# Designing a minibinder against peptidyl-prolyl cis-trans isomerase C

The target is peptidyl-prolyl cis-trans isomerase C from Pseudomonas alcaligenes. The site in question combines a largely hydrophobic patch with polar and charged residues on nearby helices and loops.

Target sequence: MPKAMARHILVKTEAEAAALKKRIAAGEAFDVLAKKYSTCPSGKKGGDLGEVRPGQMVRAVDQVIFKKPLREVHGPVKTQFGYHLIQVFYRE

Starting minibinder, 67 residues: QINFDLNDIEKFMEQMGKLFDLVEKKTGKNGYAKAFGFMLMLPDPDLSEEERKAKLKELKEYIKELQ

The two are predicted to dock like this:
Amino acid sequence: MPKAMARHILVKTEAEAAALKKRIAAGEAFDVLAKKYSTCPSGKKGGDLGEVRPGQMVRAVDQVIFKKPLREVHGPVKTQFGYHLIQVFYRE
Amino acid sequence: QINFDLNDIEKFMEQMGKLFDLVEKKTGKNGYAKAFGFMLMLPDPDLSEEERKAKLKELKEYIKELQ
């Protein structure tokens, strides 16, 4: 049964997501930025989604979690809540 | 009591916060993805009304199981 371990940051604008992505690439901690800036309730736990299974998410998010390279930060990914940065630690 | 209003996104997100707190208390990390999935899917405009009703019923059943 496929599964993944992932985390994310949700912000309102694409510009905010792009800026955070650059800061993570420059060495700032993803979990610290999620706690400060994410508008999703998961932000208070560093954006942790725990164990994710196929079909739990909308297509745009599901495809990142199950198709994109591990450990790299992906996004911005648009949903009706704003823009997500997504990182997958483990798959399968 | 957690009560979802899909016509008021601000209230919906507040209620999702309560759901995440309940899920963390009862399941730890193991329930986070499922709760997040409900948050993303329930207000999705591409979901039909029939699908939304079914998903909301699933969520209500899930909350019952947690309590």
């Amino acid at each position: 049964m496929p599964k993944a371990m992932a985390r994310h940051i949700l912000v309102k604008t694409e510009a905010e997501a792009a800026a955070l992505k650059k800061r993570i690439a420059a060495g700032e901690a993803f979990d610290v930025l999620a706690k400060k800036y994410s508008t999703c309730p998961s932000g208070k736990k560093g954006g942790d989604l725990g164990e994710v299974r196929p079909g739990q998410m909308v297509r745009a998010v599901d495809q990142v979690i199950f198709k994109k390279p591990l450990r790299e930060v992906h996004g911005p990914v648009k949903t009706q809540f704003g823009y997500h940065l997504i990182q997958v630690f483990y798959r399968e | 009591q957690i009560n979802f209003d899909l016509n008021d996104i601000e209230k919906f997100m507040e209620q999702m916060g309560k759901l995440f707190d309940l899920v963390e208390k009862k399941t730890g990390k193991n329930g986070y993805a499922k709760a997040f999935g409900f948050m993303l899917m329930l207000p999705d405009p591409d979901l039909s009304e029939e699908e939304r009703k079914a998903k909301l019923k699933e969520l209500k059943e899930y909350i019952k199981e947690l309590q």

The binder initially meets the site mainly through two helices. Helix 1 lies against target P41, S42, K44, K45 and F81, while helix 2 covers a surface that includes target H8, C40, L49, M57, V58 and H84.

All structures here, and every judgment of whether binding rises, falls or holds, are computed rather than measured. Each step makes substitutions in the working design, meaning the best binder so far, and they carry forward only if they improve on it.

## 1. E24->W and G37->L

Is predicted binding stronger or weaker with E24->W and G37->L?

Much weaker. Binder E24 forms a salt bridge with target K45, and binder G37 grazes target Q56 and M57. The variant cannot be placed reliably on the target. Tryptophan removes a charge and leucine adds bulk where helix 2 comes close to the surface, so either could be responsible.

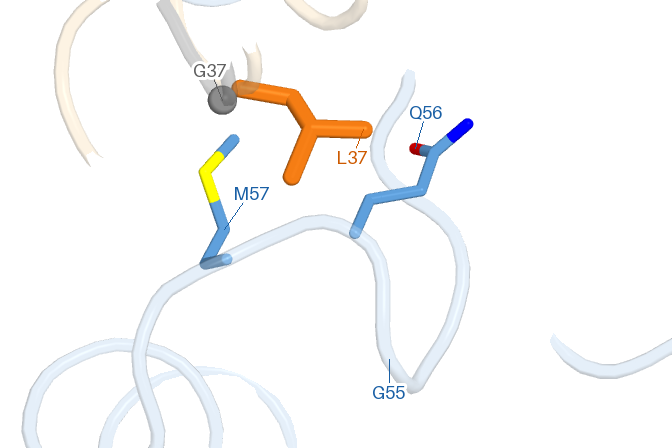
G37->L is shown near target G55, Q56 and M57, with the old residue gray, the new side chain orange and target residues blue. Dashes in these pictures mark polar contacts in a single prediction; the text counts only contacts that most of the models share.

## 2. G31->K and K57->E

How does predicted affinity change with G31->K and K57->E?

It rises, and both substitutions enter the working design. Binder loop position 31, previously without a steady contact, now brushes target L49, while position 57 in helix 3 stays off the interface. Binder F20, N30 and Y32 gain contacts with target C40, D48 and S42, respectively, although binder K29 loses its salt bridge to target D48. The loop may settle differently, but neither substitution can be credited alone.

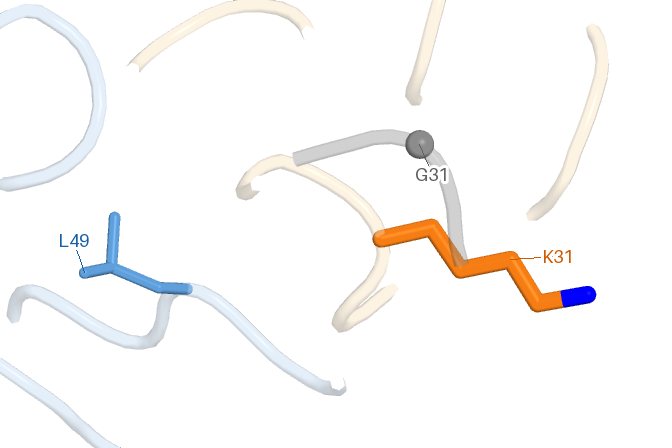
G31->K is shown beside target L49.

## 3. K34->L and P43->I

Suppose K34->L and P43->I are introduced: what happens to binding?

Predicted binding decreases sharply. In helix 2 of the working design, K34 lightly touches target Q56 and P43 rests against target F81. No dependable bound structure emerges for the variant, so contacts cannot show whether the lost charge or the larger side chain at position 43 matters more.

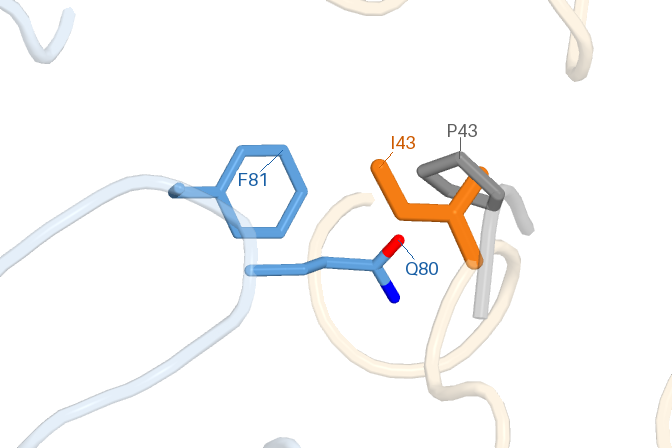
P43->I is shown with target Q80 and F81.

## 4. F12->R, M16->R, A33->L and F36->Y

Which should bind more strongly, the working design or a variant with F12->R, M16->R, A33->L and F36->Y?

The working design, by a wide predicted margin. Binder F12 meets target F81, and binder M16 skims target P41. On helix 2, A33 lies against target L49 and V52, and F36 nestles among target H8, C40, L49, M57 and H84. The variant has no convincing placement, perhaps because it adds charge and bulk along a hydrophobic face.

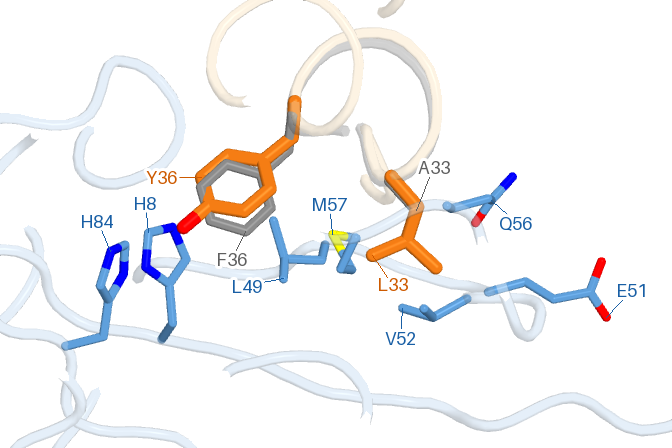
F36->Y and A33->L are laid onto the earlier design's pose, with target H8, L49, E51, V52, Q56, M57 and H84.

## 5. M16->Q, D21->E, Y32->N and F36->W

What would you anticipate from M16->Q, D21->E, Y32->N and F36->W?

A steep decline in predicted binding. Besides altering binder M16 and enlarging the F36 ring, this step lengthens D21, the salt-bridge partner of target K44. It also removes the binder Y32 ring, at a position touching target S42, K45 and L49. With the bound arrangement uncertain, these effects cannot be separated.

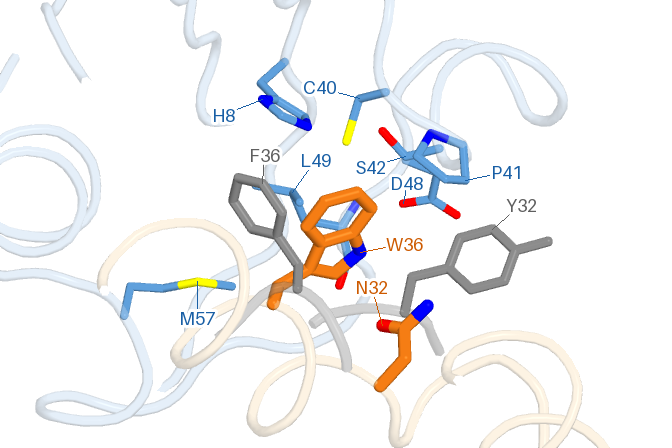
F36->W and Y32->N appear with target H8, C40, P41, S42, D48, L49 and M57.

## 6. P43->V

Is P43->V neutral for binding?

No, it is predicted to be beneficial, and it joins the working design. At the end of helix 2, valine keeps proline's contact with target F81 and also leans on Q80. Binder E10 gains a salt bridge to target K12 and binder M13 reaches target T39 and P41, while binder M39 leaves target C40.

A small branched side chain may let both helices sit better. The setback in step 3 could therefore reflect isoleucine's extra carbon or the accompanying K34->L.

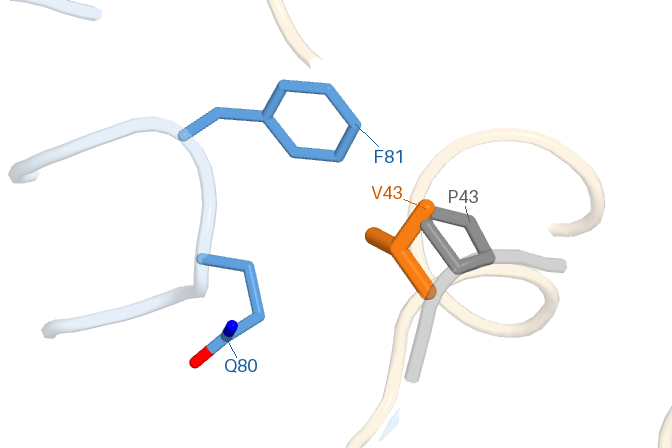
P43->V is shown beside target Q80 and F81.

## 7. F12->Y, E24->R, Y32->F and L40->V

Do F12->Y, E24->R, Y32->F and L40->V make binding stronger or weaker?

Far weaker, by prediction. Binder L40, in helix 2, reaches target V58, V61, T79 and F81, and valine may be too short to fill that space. However, the step also adds a hydroxyl near target F81, removes one from binder Y32 and reverses the charge facing target K45. No trustworthy complex is available to distinguish these causes.

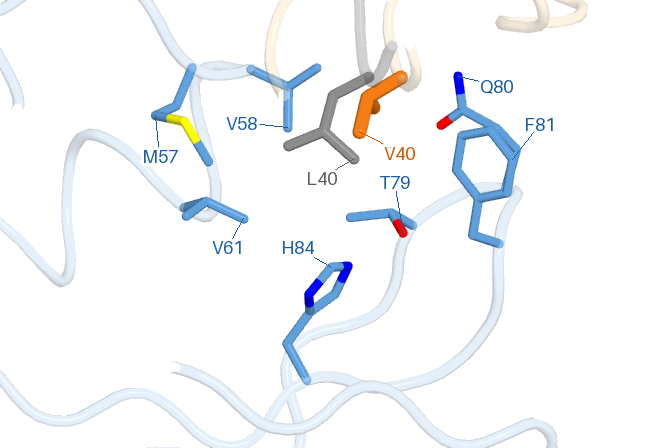
L40->V appears among target M57, V58, V61, T79, Q80, F81 and H84.

## 8. P45->N

What does P45->N do to predicted affinity?

It holds about steady, so the working design keeps proline. Binder P45, in the loop after helix 2, rests against target Q80, whereas asparagine forms a hydrogen bond with the same residue. Trading a nonpolar contact for a polar one seems roughly even here.

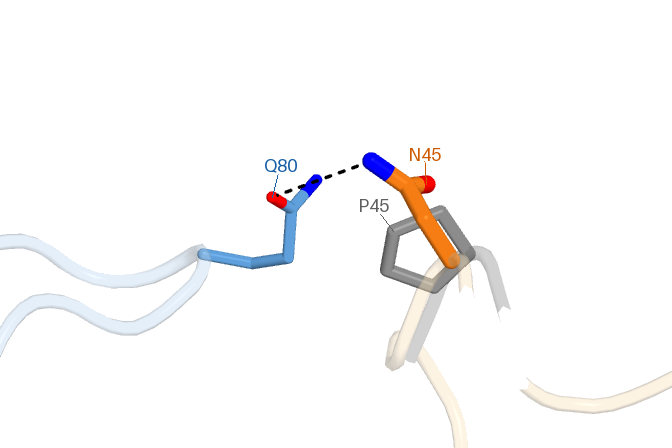
P45->N is shown next to target Q80.

## 9. N30->A, K31->Y, F36->Y and L40->E

If the binder receives N30->A, K31->Y, F36->Y and L40->E, what happens to binding?

Computed binding drops greatly. Beforehand, binder loop residues N30 and K31 touch target D48 and, faintly, L49; afterwards, the binder has no clear position. Placing glutamate against the hydrophobic target residues V58, V61 and F81 is a plausible cost, since burying a charge strips away its water. The other substitutions may contribute too.

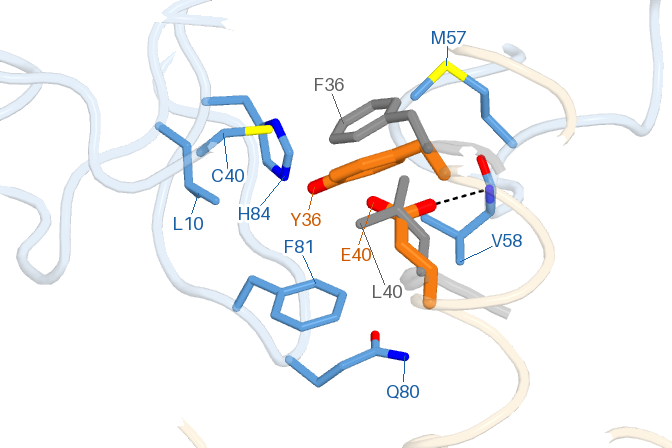
F36->Y and L40->E appear with target L10, C40, M57, V58, Q80, F81 and H84.

## 10. A33->Y and G37->Y

How does a variant with A33->Y and G37->Y rank against the working design?

The working design is predicted to bind far more strongly. Binder A33 makes a backbone hydrogen bond with target L49, and binder G37, one helical turn along, skirts target Q56 and M57. The variant finds no credible fit, suggesting that large rings in place of these small residues hold helix 2 away.

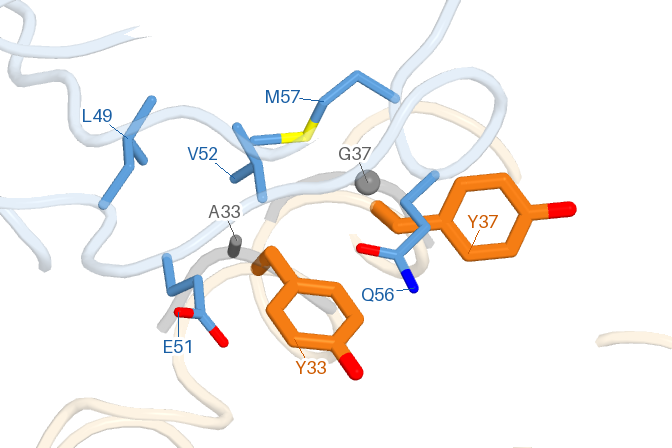
A33->Y and G37->Y are shown with target L49, E51, V52, Q56 and M57.

## 11. I9->V and A33->Q

What outcome would you expect from I9->V and A33->Q?

A large decline in modelled binding. Binder V9 still touches target F81. Binder Q33 keeps the backbone bond to target L49 and adds a hydrogen bond to the backbone of target E51, but its packing shifts from L49 to E51. Meanwhile, binder Y32 loses its backbone bond to target L49, and binder M13 leaves target T39 and P41. The new bond may come at the expense of the surrounding fit.

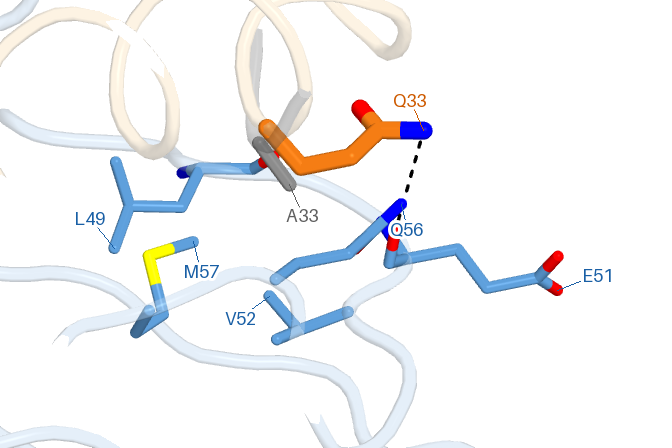
A33->Q appears beside target L49, E51, V52, Q56 and M57.

## 12. F36->Y

Is F36->Y on its own a neutral substitution?

No, it is predicted to be severely detrimental. Binder F36 sits among target H8, C40, L49, M57 and H84, and adding just a hydroxyl leaves no reliable bound structure. The pocket probably lacks either the room or a suitable hydrogen-bond partner for that group. This substitution could by itself account for steps 4 and 9, though that does not clear their other changes.

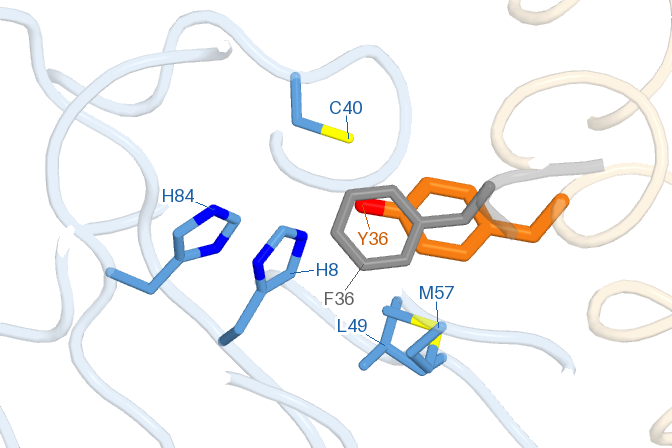
F36->Y is shown among target H8, C40, L49, M57 and H84.

## 13. F12->K and F20->Y

With F12->K and F20->Y, is binding expected to be stronger or weaker?

Much weaker. Binder K12 retains the contact that phenylalanine makes with target F81. Binder F20 lies against target C40, P41 and S42, but tyrosine there has no lasting contact. Binder N30 gains a hydrogen bond to target D48, while binder Y32 loses its backbone bond to target L49. The lost helix 1 packing is a likely cost, although lysine may also replace a ring poorly.

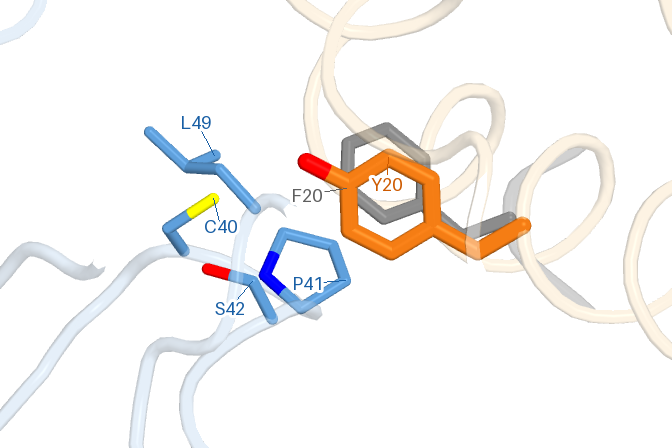
F20->Y is shown with target C40, P41, S42 and L49.

## 14. M39->T, L40->T, M41->A and V43->T

How does predicted affinity respond to M39->T, L40->T, M41->A and V43->T?

It falls steeply. Together, these helix 2 residues cover target M57, V58, V61, T79, Q80 and F81. The replacements are smaller, more polar or both, and the variant's placement becomes uncertain. Loss of hydrophobic coverage is a reasonable explanation, with no single position isolated.

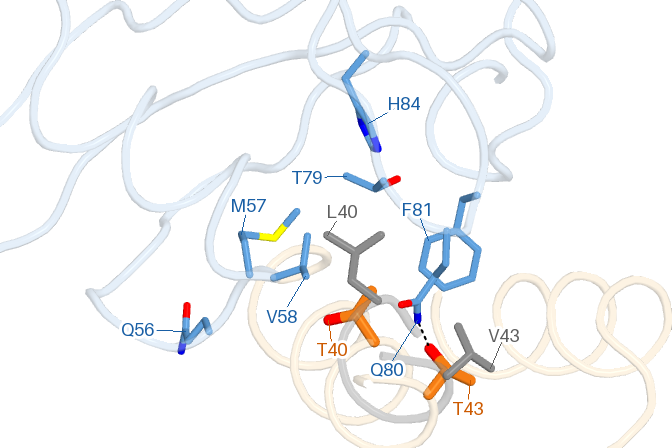
L40->T and V43->T appear with target Q56, M57, V58, T79, Q80, F81 and H84.

## 15. E24->D, K34->L, F36->W and D44->W

Suppose E24->D, K34->L, F36->W and D44->W go in together: what becomes of binding?

It is predicted to decrease greatly. In the working design, E24 pairs with target K45, K34 grazes target Q56 and loop residue D44 touches target V58. The variant yields no well-defined complex. As in step 5, tryptophan may overfill the pocket around binder F36, but it is never tested alone.

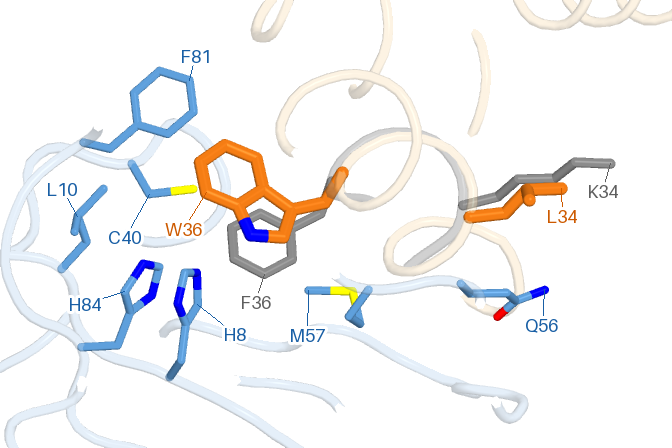
F36->W and K34->L are shown with target H8, L10, C40, Q56, M57, F81 and H84.

## 16. A33->H and L40->S

Which binds more strongly, the variant with A33->H and L40->S or the working design?

The prediction heavily favors the working design. Histidine puts a ring where alanine fits against target L49 and V52, while serine removes most of the side chain that reaches target V58, V61 and F81. Crowding at one spot and a gap at the other could explain why no secure fit emerges.

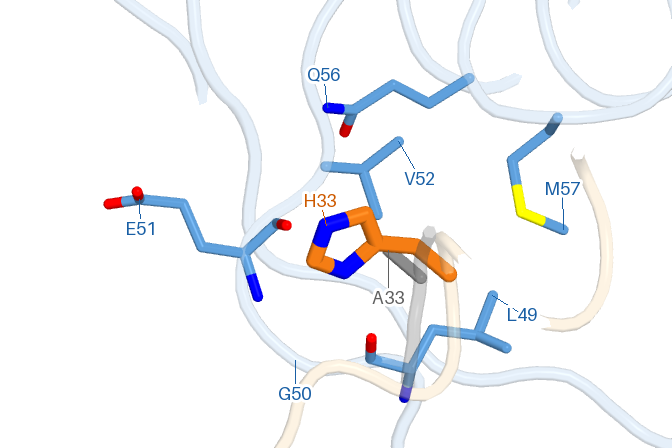
A33->H appears near target L49, G50, E51, V52, Q56 and M57.

## 17. E10->V and Y32->L

If you try E10->V and Y32->L, what do you anticipate?

A major decline in computed binding. Valine removes binder E10's salt bridge to target K12. Binder L32 keeps the contact with target S42 and the backbone bond to L49, but loses tyrosine's packing against target K45 and L49. Binder M13 and L40 lose contacts too. New hydrogen bonds from binder N30 to target D48 apparently do not compensate.

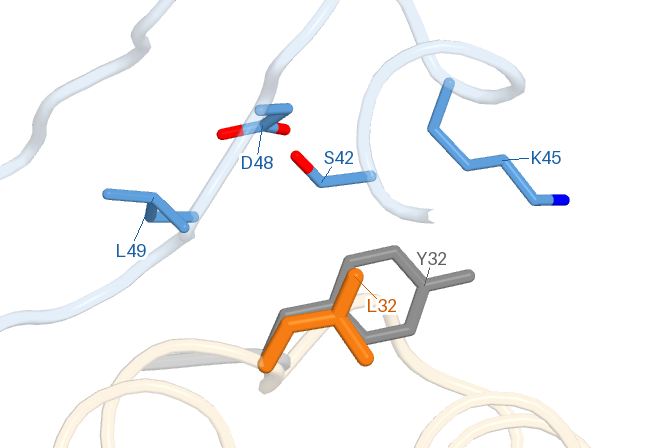
Y32->L is shown beside target S42, K45, D48 and L49.

## 18. I9->L, E24->R, M41->K and I63->V

Is the combination of I9->L, E24->R, M41->K and I63->V neutral?

No, it improves predicted binding, and all four substitutions are kept. Binder L9 touches target Q80 as well as F81. Binder K41 preserves methionine's contact with target M57, adds Q56 and donates a hydrogen bond to the backbone of target G55. Lysine suits such a role because its long hydrocarbon stem ends in a polar tip. Binder position 63 remains off the interface.

The gain comes despite binder R24 replacing a salt bridge with a like charge near target K45, and despite some lost packing at binder F20, Y32 and A33. Not every substitution in the group need be helpful.

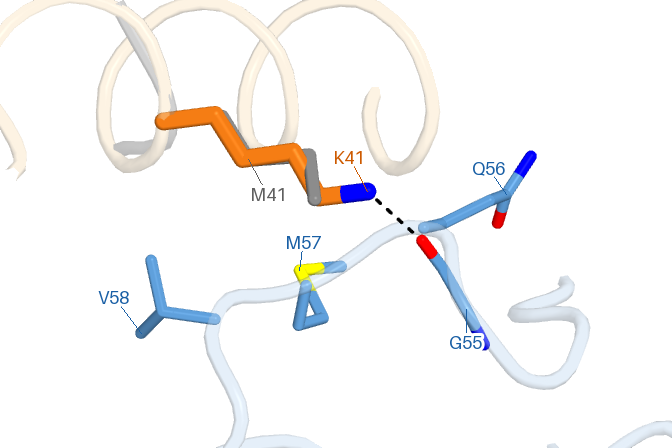
M41->K is shown with target G55, Q56, M57 and V58.

## 19. K31->M, Y32->F, M39->F and L40->D

Is binding stronger or weaker after K31->M, Y32->F, M39->F and L40->D?

It is predicted to be far weaker. Binder K31 and Y32 lie by target L49, binder M39 meets target F81, and binder L40 touches target V58, T79 and F81. The variant cannot be positioned with confidence. A short, charged aspartate seems ill suited to leucine's hydrophobic surroundings, although its share of the loss is unknown.

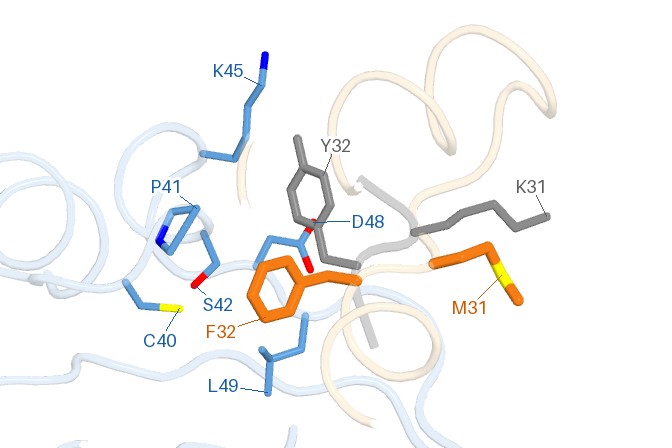
Y32->F and K31->M appear with target C40, P41, S42, K45, D48 and L49.

## The resulting design

The best design overall comes from step 18 and carries I9->L, E24->R, G31->K, M41->K, P43->V, K57->E and I63->V. Its predicted binding is far better than that of the starting design, and its interface is modelled with confidence.

Final sequence: QINFDLNDLEKFMEQMGKLFDLVRKKTGKNKYAKAFGFMLKLVDPDLSEEERKAKLEELKEYVKELQ

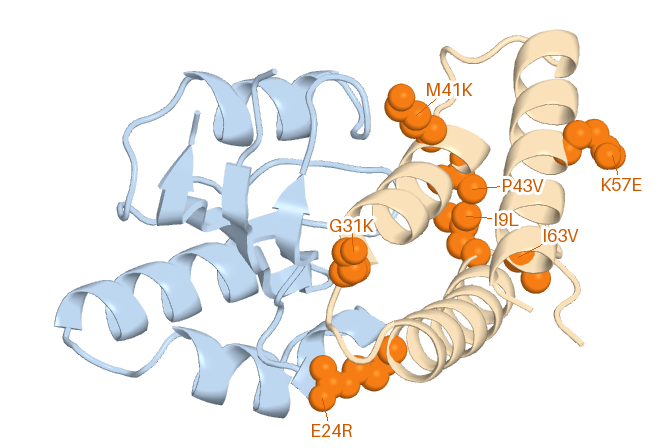
The final complex shows the target in pale blue and the binder in pale orange, with side chains that differ from the start as orange spheres.

## What this target wants from a binder

The predictions favor a hydrophobic center on helix 2. The clearest preference is for phenylalanine at binder position 36, among target H8, C40, L49, M57 and H84. Leucine at 40, tyrosine at 32 and small residues at 33 and 37 also appear favored, though that evidence comes from combined substitutions. Binder N30, Y32 and A33 make backbone hydrogen bonds with the target's L49 and G50 strand segment.

Target F81 is surrounded by nonpolar binder side chains at 9, 12, 13, 39, 40 and 43, where valine outperforms proline. Binder F20 covers target P41 and S42. Polar groups fit around this center, with binder D21 facing target K44 and binder K41 reaching the backbone of target G55, while binder position 45 accepts proline or asparagine.

The predictions argue against tyrosine at binder position 36. Less directly, they disfavor tryptophan there, added bulk at 33 and 37, tyrosine at 20, and shorter, polar or charged side chains at 40. An added hydrogen bond is no guarantee of better predicted binding, especially when nearby packing is lost.